Mutations in a minibinder against bacterial single-stranded DNA-binding protein

Target, bacterial single-stranded DNA-binding protein: MARDLNKVMIIGRLGVDPELRYTASDAPVATFRVAASRQWRDQNGDLHDETEWFNVVAWNRLAEICHQYLSRGARVYIEGRLQTRTWEDAQSGQTRSRVEVIVQDMILLDQRPSRSDEPSRGPRREPPPDIGDDDIPF

Starting design, a helical minibinder of 68 residues: SPDARVVRHVRRHFLELAEIGKEMPRDEAERLEREGRRVIDDFIQALPPEFRPALEQIYRDFVARLAQ

Folding the sequences together gives this model.
Amino acid sequence: MARDLNKVMIIGRLGVDPELRYTASDAPVATFRVAASRQWRDQNGDLHDETEWFNVVAWNRLAEICHQYLSRGARVYIEGRLQTRTWEDAQSGQTRSRVEVIVQDMILLDQRPSRSDEPSRGPRREPPPDIGDDDIPF
Amino acid sequence: SPDARVVRHVRRHFLELAEIGKEMPRDEAERLEREGRRVIDDFIQALPPEFRPALEQIYRDFVARLAQ
Repeated sequence: MARDLNKVMIIGRLGVDPELRYTASDAPVATFRVAASRQWRDQNGDLHDETEWFNVVAWNRLAEICHQYLSRGARVYIEGRLQTRTWEDAQSGQTRSRVEVIVQDMILLDQRPSRSDEPSRGPRREPPPDIGDDDIPF
Repeated sequence: SPDARVVRHVRRHFLELAEIGKEMPRDEAERLEREGRRVIDDFIQALPPEFRPALEQIYRDFVARLAQ
């Protein structure tokens, strides 16, 4: 008997610090975005560098762990499943959807160097554009 | 090490894939083998080179299990 499989495996870097929220029933949820890049050459020999962004969602204990241990720029292994969330846009009334990676396991691979004695170097870093919508209810 | 933990997750994933693939028709199982090769190659590129032998062994075990 065949069984279905919905598995995603990503190695990439966080584009923003995880945001931790609580649902109406007090379940923790952490959200963040992960970038995975690849390079390839096309038929003409032209080099391409493409980055794919993933909306990543962690629940419960994993939400707290991700919020505690991950930050912008961290390199992570994310294992999870794809889930399409669908909602109605409060302003337009139109149906909206967003694909999310629901975390089953997270492994921190590389953490940004400590800032113990020095402030973070550099000006404000713009997070990448969100591929989803700000209005997603949690 | 964190990288070694990733390799253990990859091994577990390929064991699960093999169980699914045993139930597939031969032509679908051959497609699964080709996709499995691509996944292993991606992990080889993403992880330190000392893990390449373990990743190659995961793939060889996967192919052997599909042939059972």

The site lies mainly on the target's strands, where M9, I11, Y77 and I107 offer packing surface alongside the charged R75, E79 and D105. Target loop residues L5 and K7 extend it. Every statement here about structure or binding comes from computed predictions, with nothing measured.

In the starting design, binder R5, V6 and H9 of helix 1 cover the region of target Y77, D105 and I107. Further along, binder R12 forms a salt bridge with target E79, binder H13 lies against target K7 and M9, and binder I20 meets target L5. From helix 2, binder F43 rests on target M9, I11 and Y77, and binder A46 makes a backbone hydrogen bond to target R75. Each mutant is made from, and compared with, the best design so far, called the incumbent.

When H9L is introduced, the complex with the target is predicted to be weaker. The leucine keeps the histidine's contacts with target Y77 and D105 and also reaches I107. A plausible explanation is that the extra packing does not repay the cost of placing a purely nonpolar side chain against the D105 carboxylate.

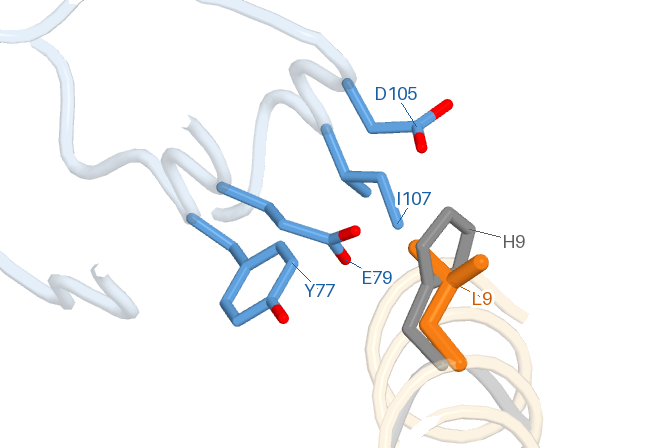
H9L is shown with the old side chain in gray, the new one in orange, and target Y77, E79, D105 and I107 in blue. The close-ups each come from a single predicted structure, whose polar contacts are dashed; the discussion ignores those that don't recur across predictions.

For P2L/L17G, predicted affinity is greatly diminished versus the incumbent. Both positions are in helix 1, where P2 only grazes target I107, L108 and L109, and L17 only grazes target L5. The mutant cannot be placed reliably on the target. Glycine may destabilize the helix, but this pair alone does not separate the two mutations.

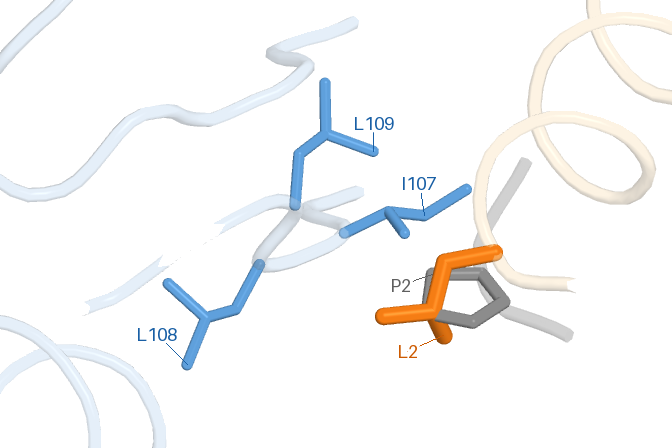
P2L is shown with target I107, L108 and L109.

With P2L introduced alone, the binder's computed affinity falls. The binding position is again uncertain, so contacts cannot explain the loss, although proline may help define the start of the helix. The drop is smaller than for the pair, suggesting that L17G does additional harm.

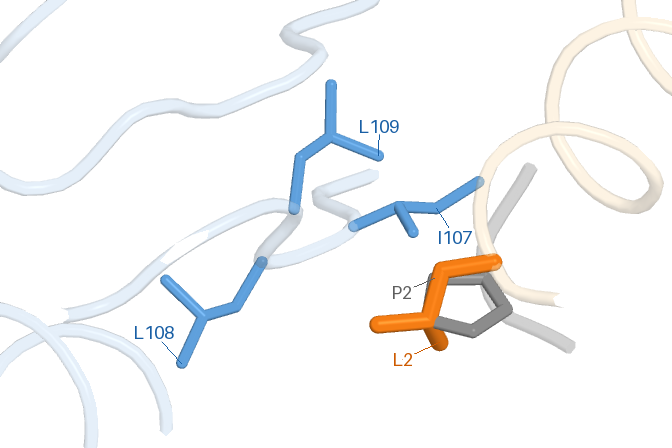
The single mutation P2L appears beside target I107, L108 and L109.

When I20L is introduced, the modelled complex is about as tight as before. Leucine lies against target L5 just as isoleucine does, so this helix 1 contact seems indifferent to where the side chain branches.

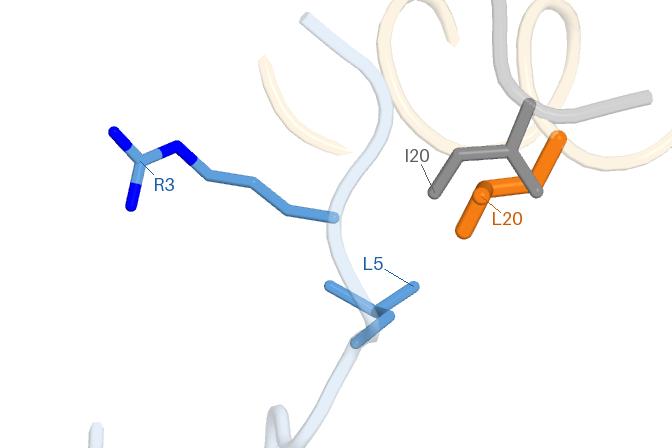
I20L is shown with target R3 and L5.

For I20P, predicted affinity is roughly retained from the incumbent. Proline gives up the packing against target L5 and finds no lasting replacement. Tolerance of both a lost contact and a residue that usually disturbs helices suggests that position 20 contributes little.

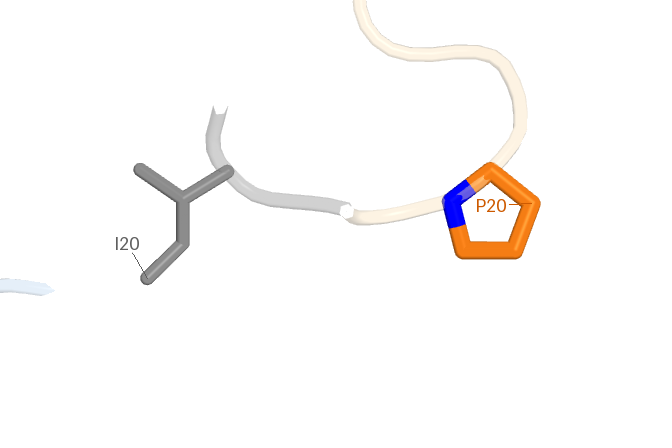
I20P is shown with the old binder overlaid on the new pose and no target residue near enough to draw.

With A46W introduced, the expected affinity for the target falls. This helix 2 position keeps its backbone hydrogen bond to target R75, and the tryptophan adds packing against target I11. The contacts do not account for the loss, though the bulky ring may be hard to accommodate.

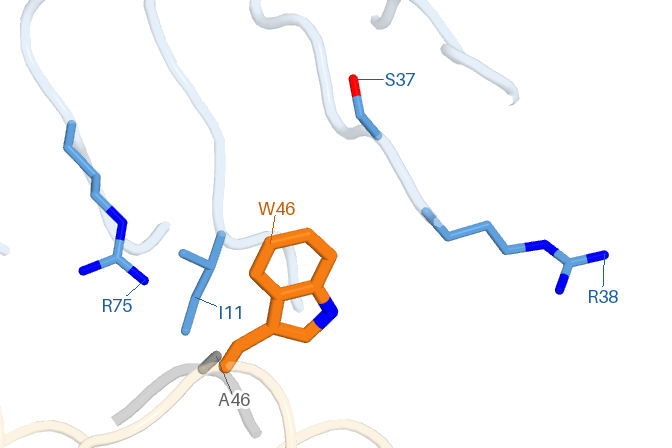
A46W is shown with target I11, S37, R38 and R75.

When R5L is introduced, the predicted strength of the complex is essentially no different. The long arginine side chain lies against target I107, whereas leucine only brushes it, so this contact appears dispensable. The starting design remains the incumbent.

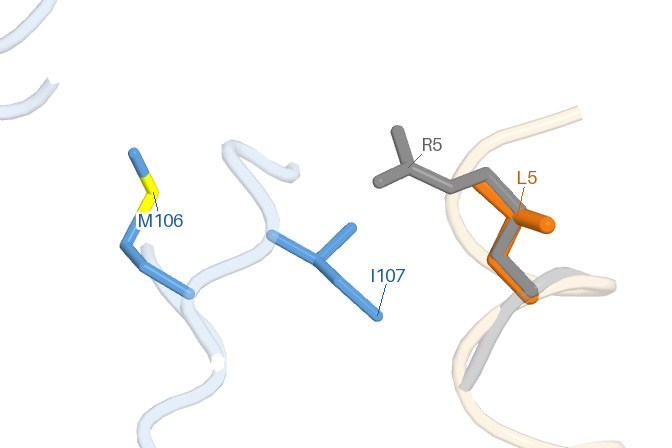
R5L is shown with target M106 and I107.

For D3Y/H9K, predicted affinity is improved over the incumbent. Near the start of helix 1, D3 hardly reaches target L109, whereas tyrosine rests on it and hydrogen bonds to target R75. Lysine at position 9 keeps the contacts with target Y77 and D105, extends to I107 and forms a salt bridge with D105. Its hydrocarbon stem and charged tip plausibly suit this mixed surface. Binder R12 meanwhile loses both its salt bridge with target E79 and its proximity to the like-charged target K7. This comparison cannot divide the credit between the mutations, and both are carried forward.

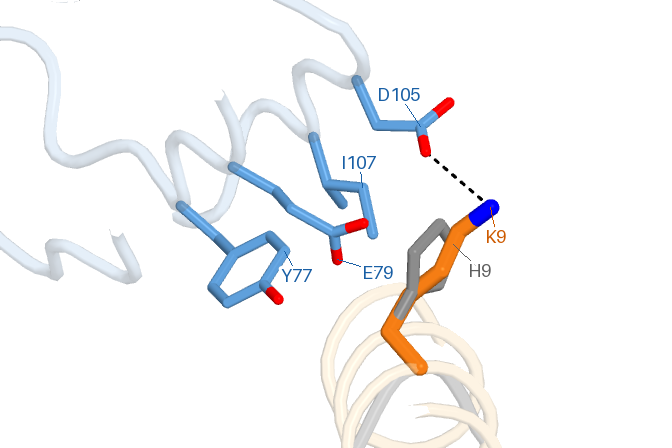
H9K is shown with target Y77, E79, D105 and I107.

With I20M introduced into the new incumbent, computed affinity holds about steady. Methionine takes over the isoleucine's contact with target L5, again suggesting a permissive position, and the mutation is not kept.

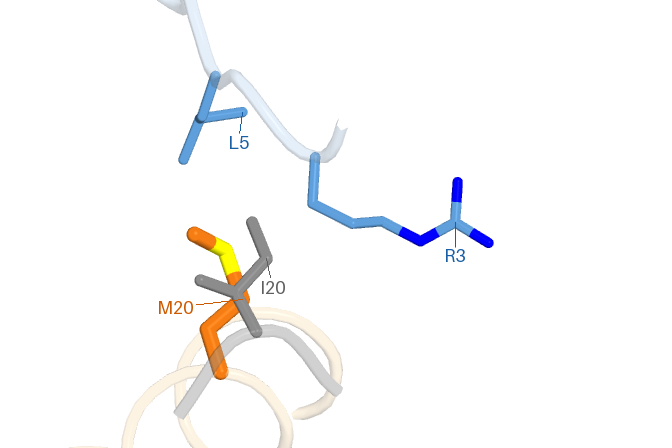
I20M is shown with target R3 and L5.

When K9R/I20V is introduced, the complex is predicted to be about equally tight. Arginine reproduces the lysine's packing against target Y77, D105 and I107 and its salt bridge with D105. The smaller valine leaves target L5 and only skims target R3. Either long, positive side chain seems to serve at position 9, and the incumbent is unchanged.

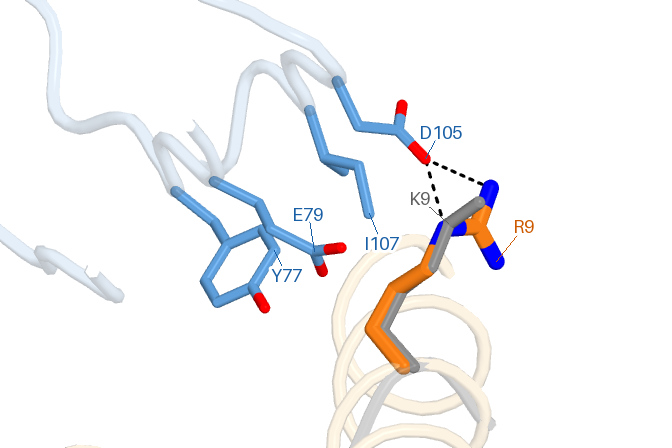
K9R is shown with target Y77, E79, D105 and I107.

For Y3D/Y59F, modelled affinity is diminished versus the incumbent. Restoring aspartate removes the hydrogen bond to target R75 and most of the contact with target L109. Position 59, in helix 3, has no persistent target contact with either ring. The contacts therefore point to the loss of binder Y3, although the pair does not isolate it.

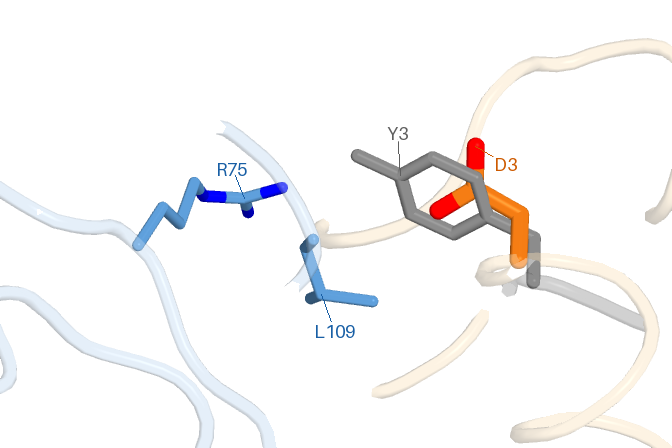
Y3D is shown with target R75 and L109.

With V6A/L17Y introduced, the binder's predicted affinity falls. Alanine keeps the valine's contact with target Y77 but no longer reaches I107. Tyrosine at position 17 settles against target L5 and M9, where leucine only grazes L5. Elsewhere, binder H13 gains packing and a hydrogen bond with target E79, and binder L47 meets target I11. The lost valine packing may outweigh these additions, but a cost from the tyrosine cannot be excluded.

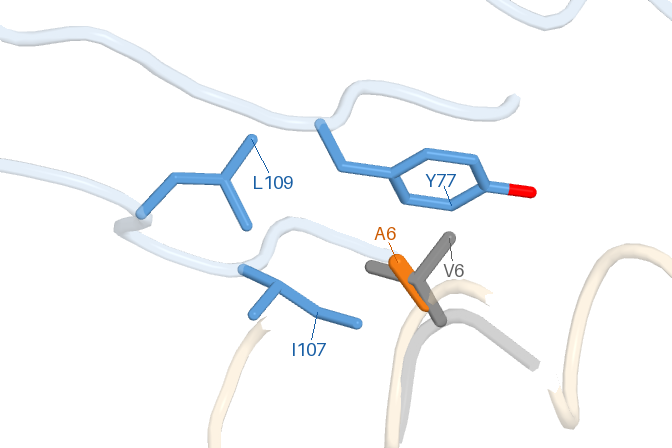
V6A is shown with target Y77, I107 and L109.

When E16K/E23P is introduced, the modelled complex is weaker. In helix 1, E16 forms a salt bridge with target K7 and E23 lightly touches target M1 and A2, while neither replacement holds a target contact. Binder K9 also loses its packing against target I107, although binder H13 gains a hydrogen bond to target E79. Charge reversal near target K7 and a proline in the helix are both plausible causes.

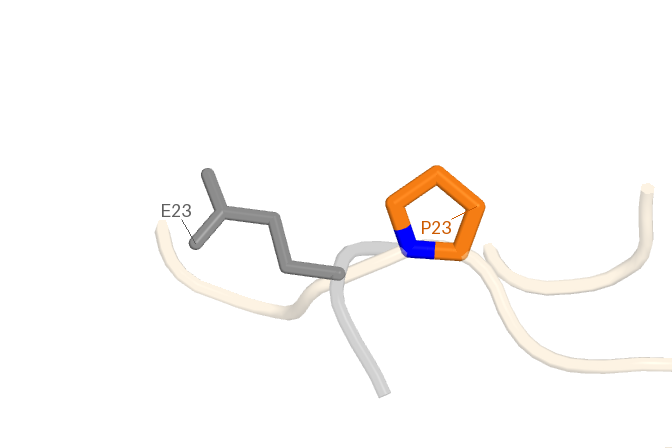
E23P is shown with the old binder overlaid on the new pose and no target residue within drawing range.

For H13N, computed affinity is improved over the incumbent. Asparagine preserves the histidine's packing against target K7 and M9 and adds hydrogen bonds to K7 and E79. Its compact amide can both accept and donate hydrogen bonds, which probably suits a position between a lysine and a glutamate. H13N joins D3Y/H9K in the incumbent.

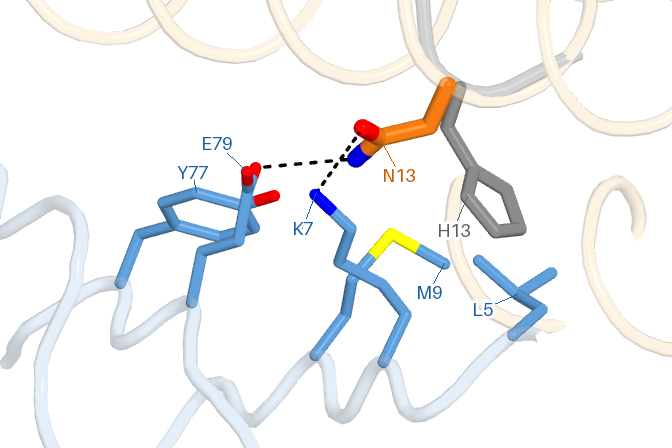
H13N is shown with target L5, K7, M9, Y77 and E79.

With Y59F introduced alone, expected affinity holds roughly steady. Neither side chain engages the target consistently, and the mutation is not kept. Its neutrality here strengthens the inference that Y3D causes the earlier loss in Y3D/Y59F.

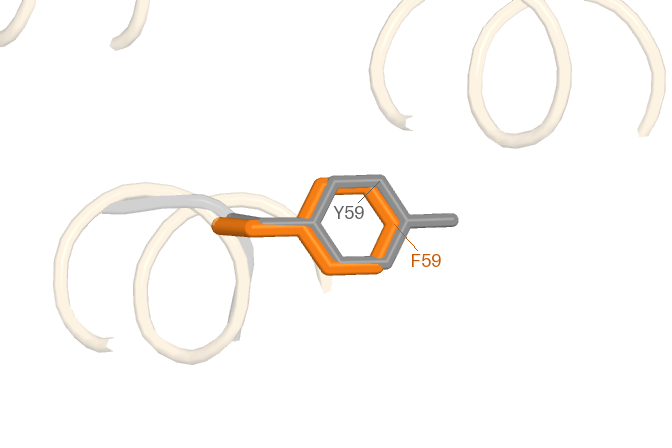
Y59F is shown with no target residue close enough to draw.

When E19K is introduced, the complex is predicted to be little different in strength. This helix 1 position makes no lasting target contact with either charge. Binder N13 loses its hydrogen bond to target K7, which suggests that this particular bond is not essential. The incumbent keeps E19.

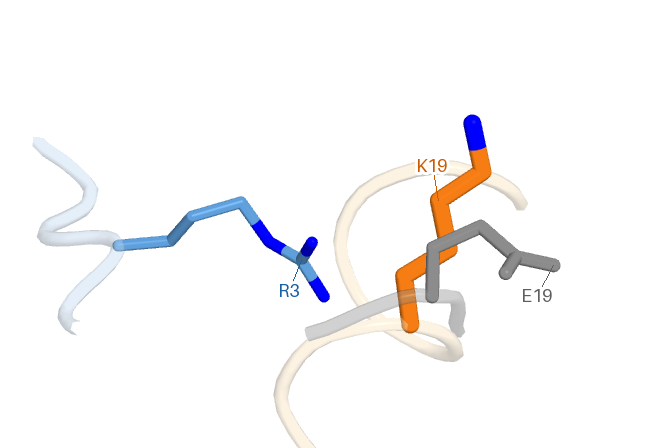
E19K is shown with target R3.

For N13Y, predicted affinity is diminished versus the incumbent. Tyrosine still lies against target K7 and M9 but forfeits the hydrogen bonds to K7 and E79. Its hydroxyl, at the end of a large ring, is probably badly placed to stand in for the short amide.

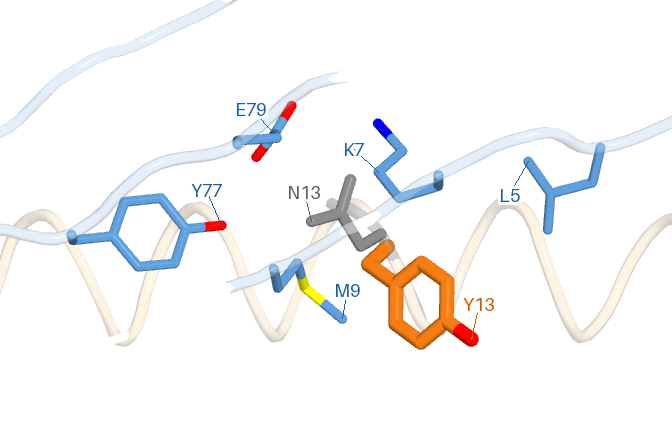
N13Y is shown with target L5, K7, M9, Y77 and E79.

With K9A/N13H introduced, modelled affinity falls sharply. Alanine retains only the contact with target Y77, giving up the salt bridge with D105 and the packing against D105 and I107. Histidine still touches target K7 and M9 and hydrogen bonds to K7, but lacks the bond to E79. The drop is larger than the earlier gain from H13N, suggesting that removal of the lysine also matters.

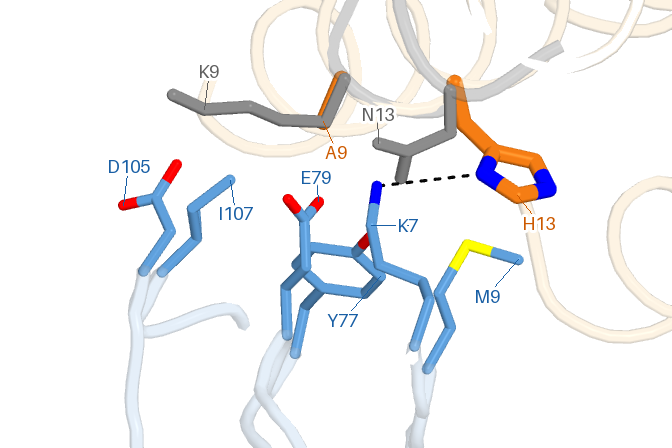
N13H and K9A are shown with target K7, M9, Y77, E79, D105 and I107.

The best design overall carries D3Y/H9K/H13N. It is predicted to bind far better than the starting design, and its interface is modelled with confidence.

Final design: SPYARVVRKVRRNFLELAEIGKEMPRDEAERLEREGRRVIDDFIQALPPEFRPALEQIYRDFVARLAQ

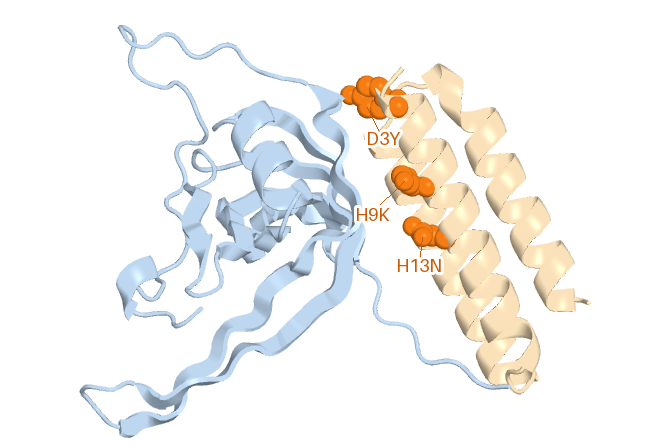
The whole final complex is shown with the target in pale blue, the binder in pale orange, and the side chains that differ from the start as orange spheres.

Against this target, the predictions favor a helix 1 that combines packing with matched polar groups. Binder position 9 does best with a long, positive side chain, lysine or apparently arginine, that spans target Y77 and I107 and pairs with D105. Position 13 favors the small amide of asparagine between target K7 and E79, and position 3 appears to favor tyrosine against target L109 and R75.

The predictions also favor keeping binder P2 and the small A46. Evidence from paired mutations supports, less directly, a hydrophobic V6 against target Y77 and I107 and an acidic residue at position 16. Binder F43, on target M9, I11 and Y77, and binder R12, which pairs with target E79 and D105 in the final complex, belong to the interface but are untested. Binder positions 5, 19, 20 and 59 tolerate the substitutions tried.

The changes to avoid, by these predictions, are leucine at position 2, nonpolar residues at position 9, bulky aromatics at positions 13 and 46, and probably glycine at position 17.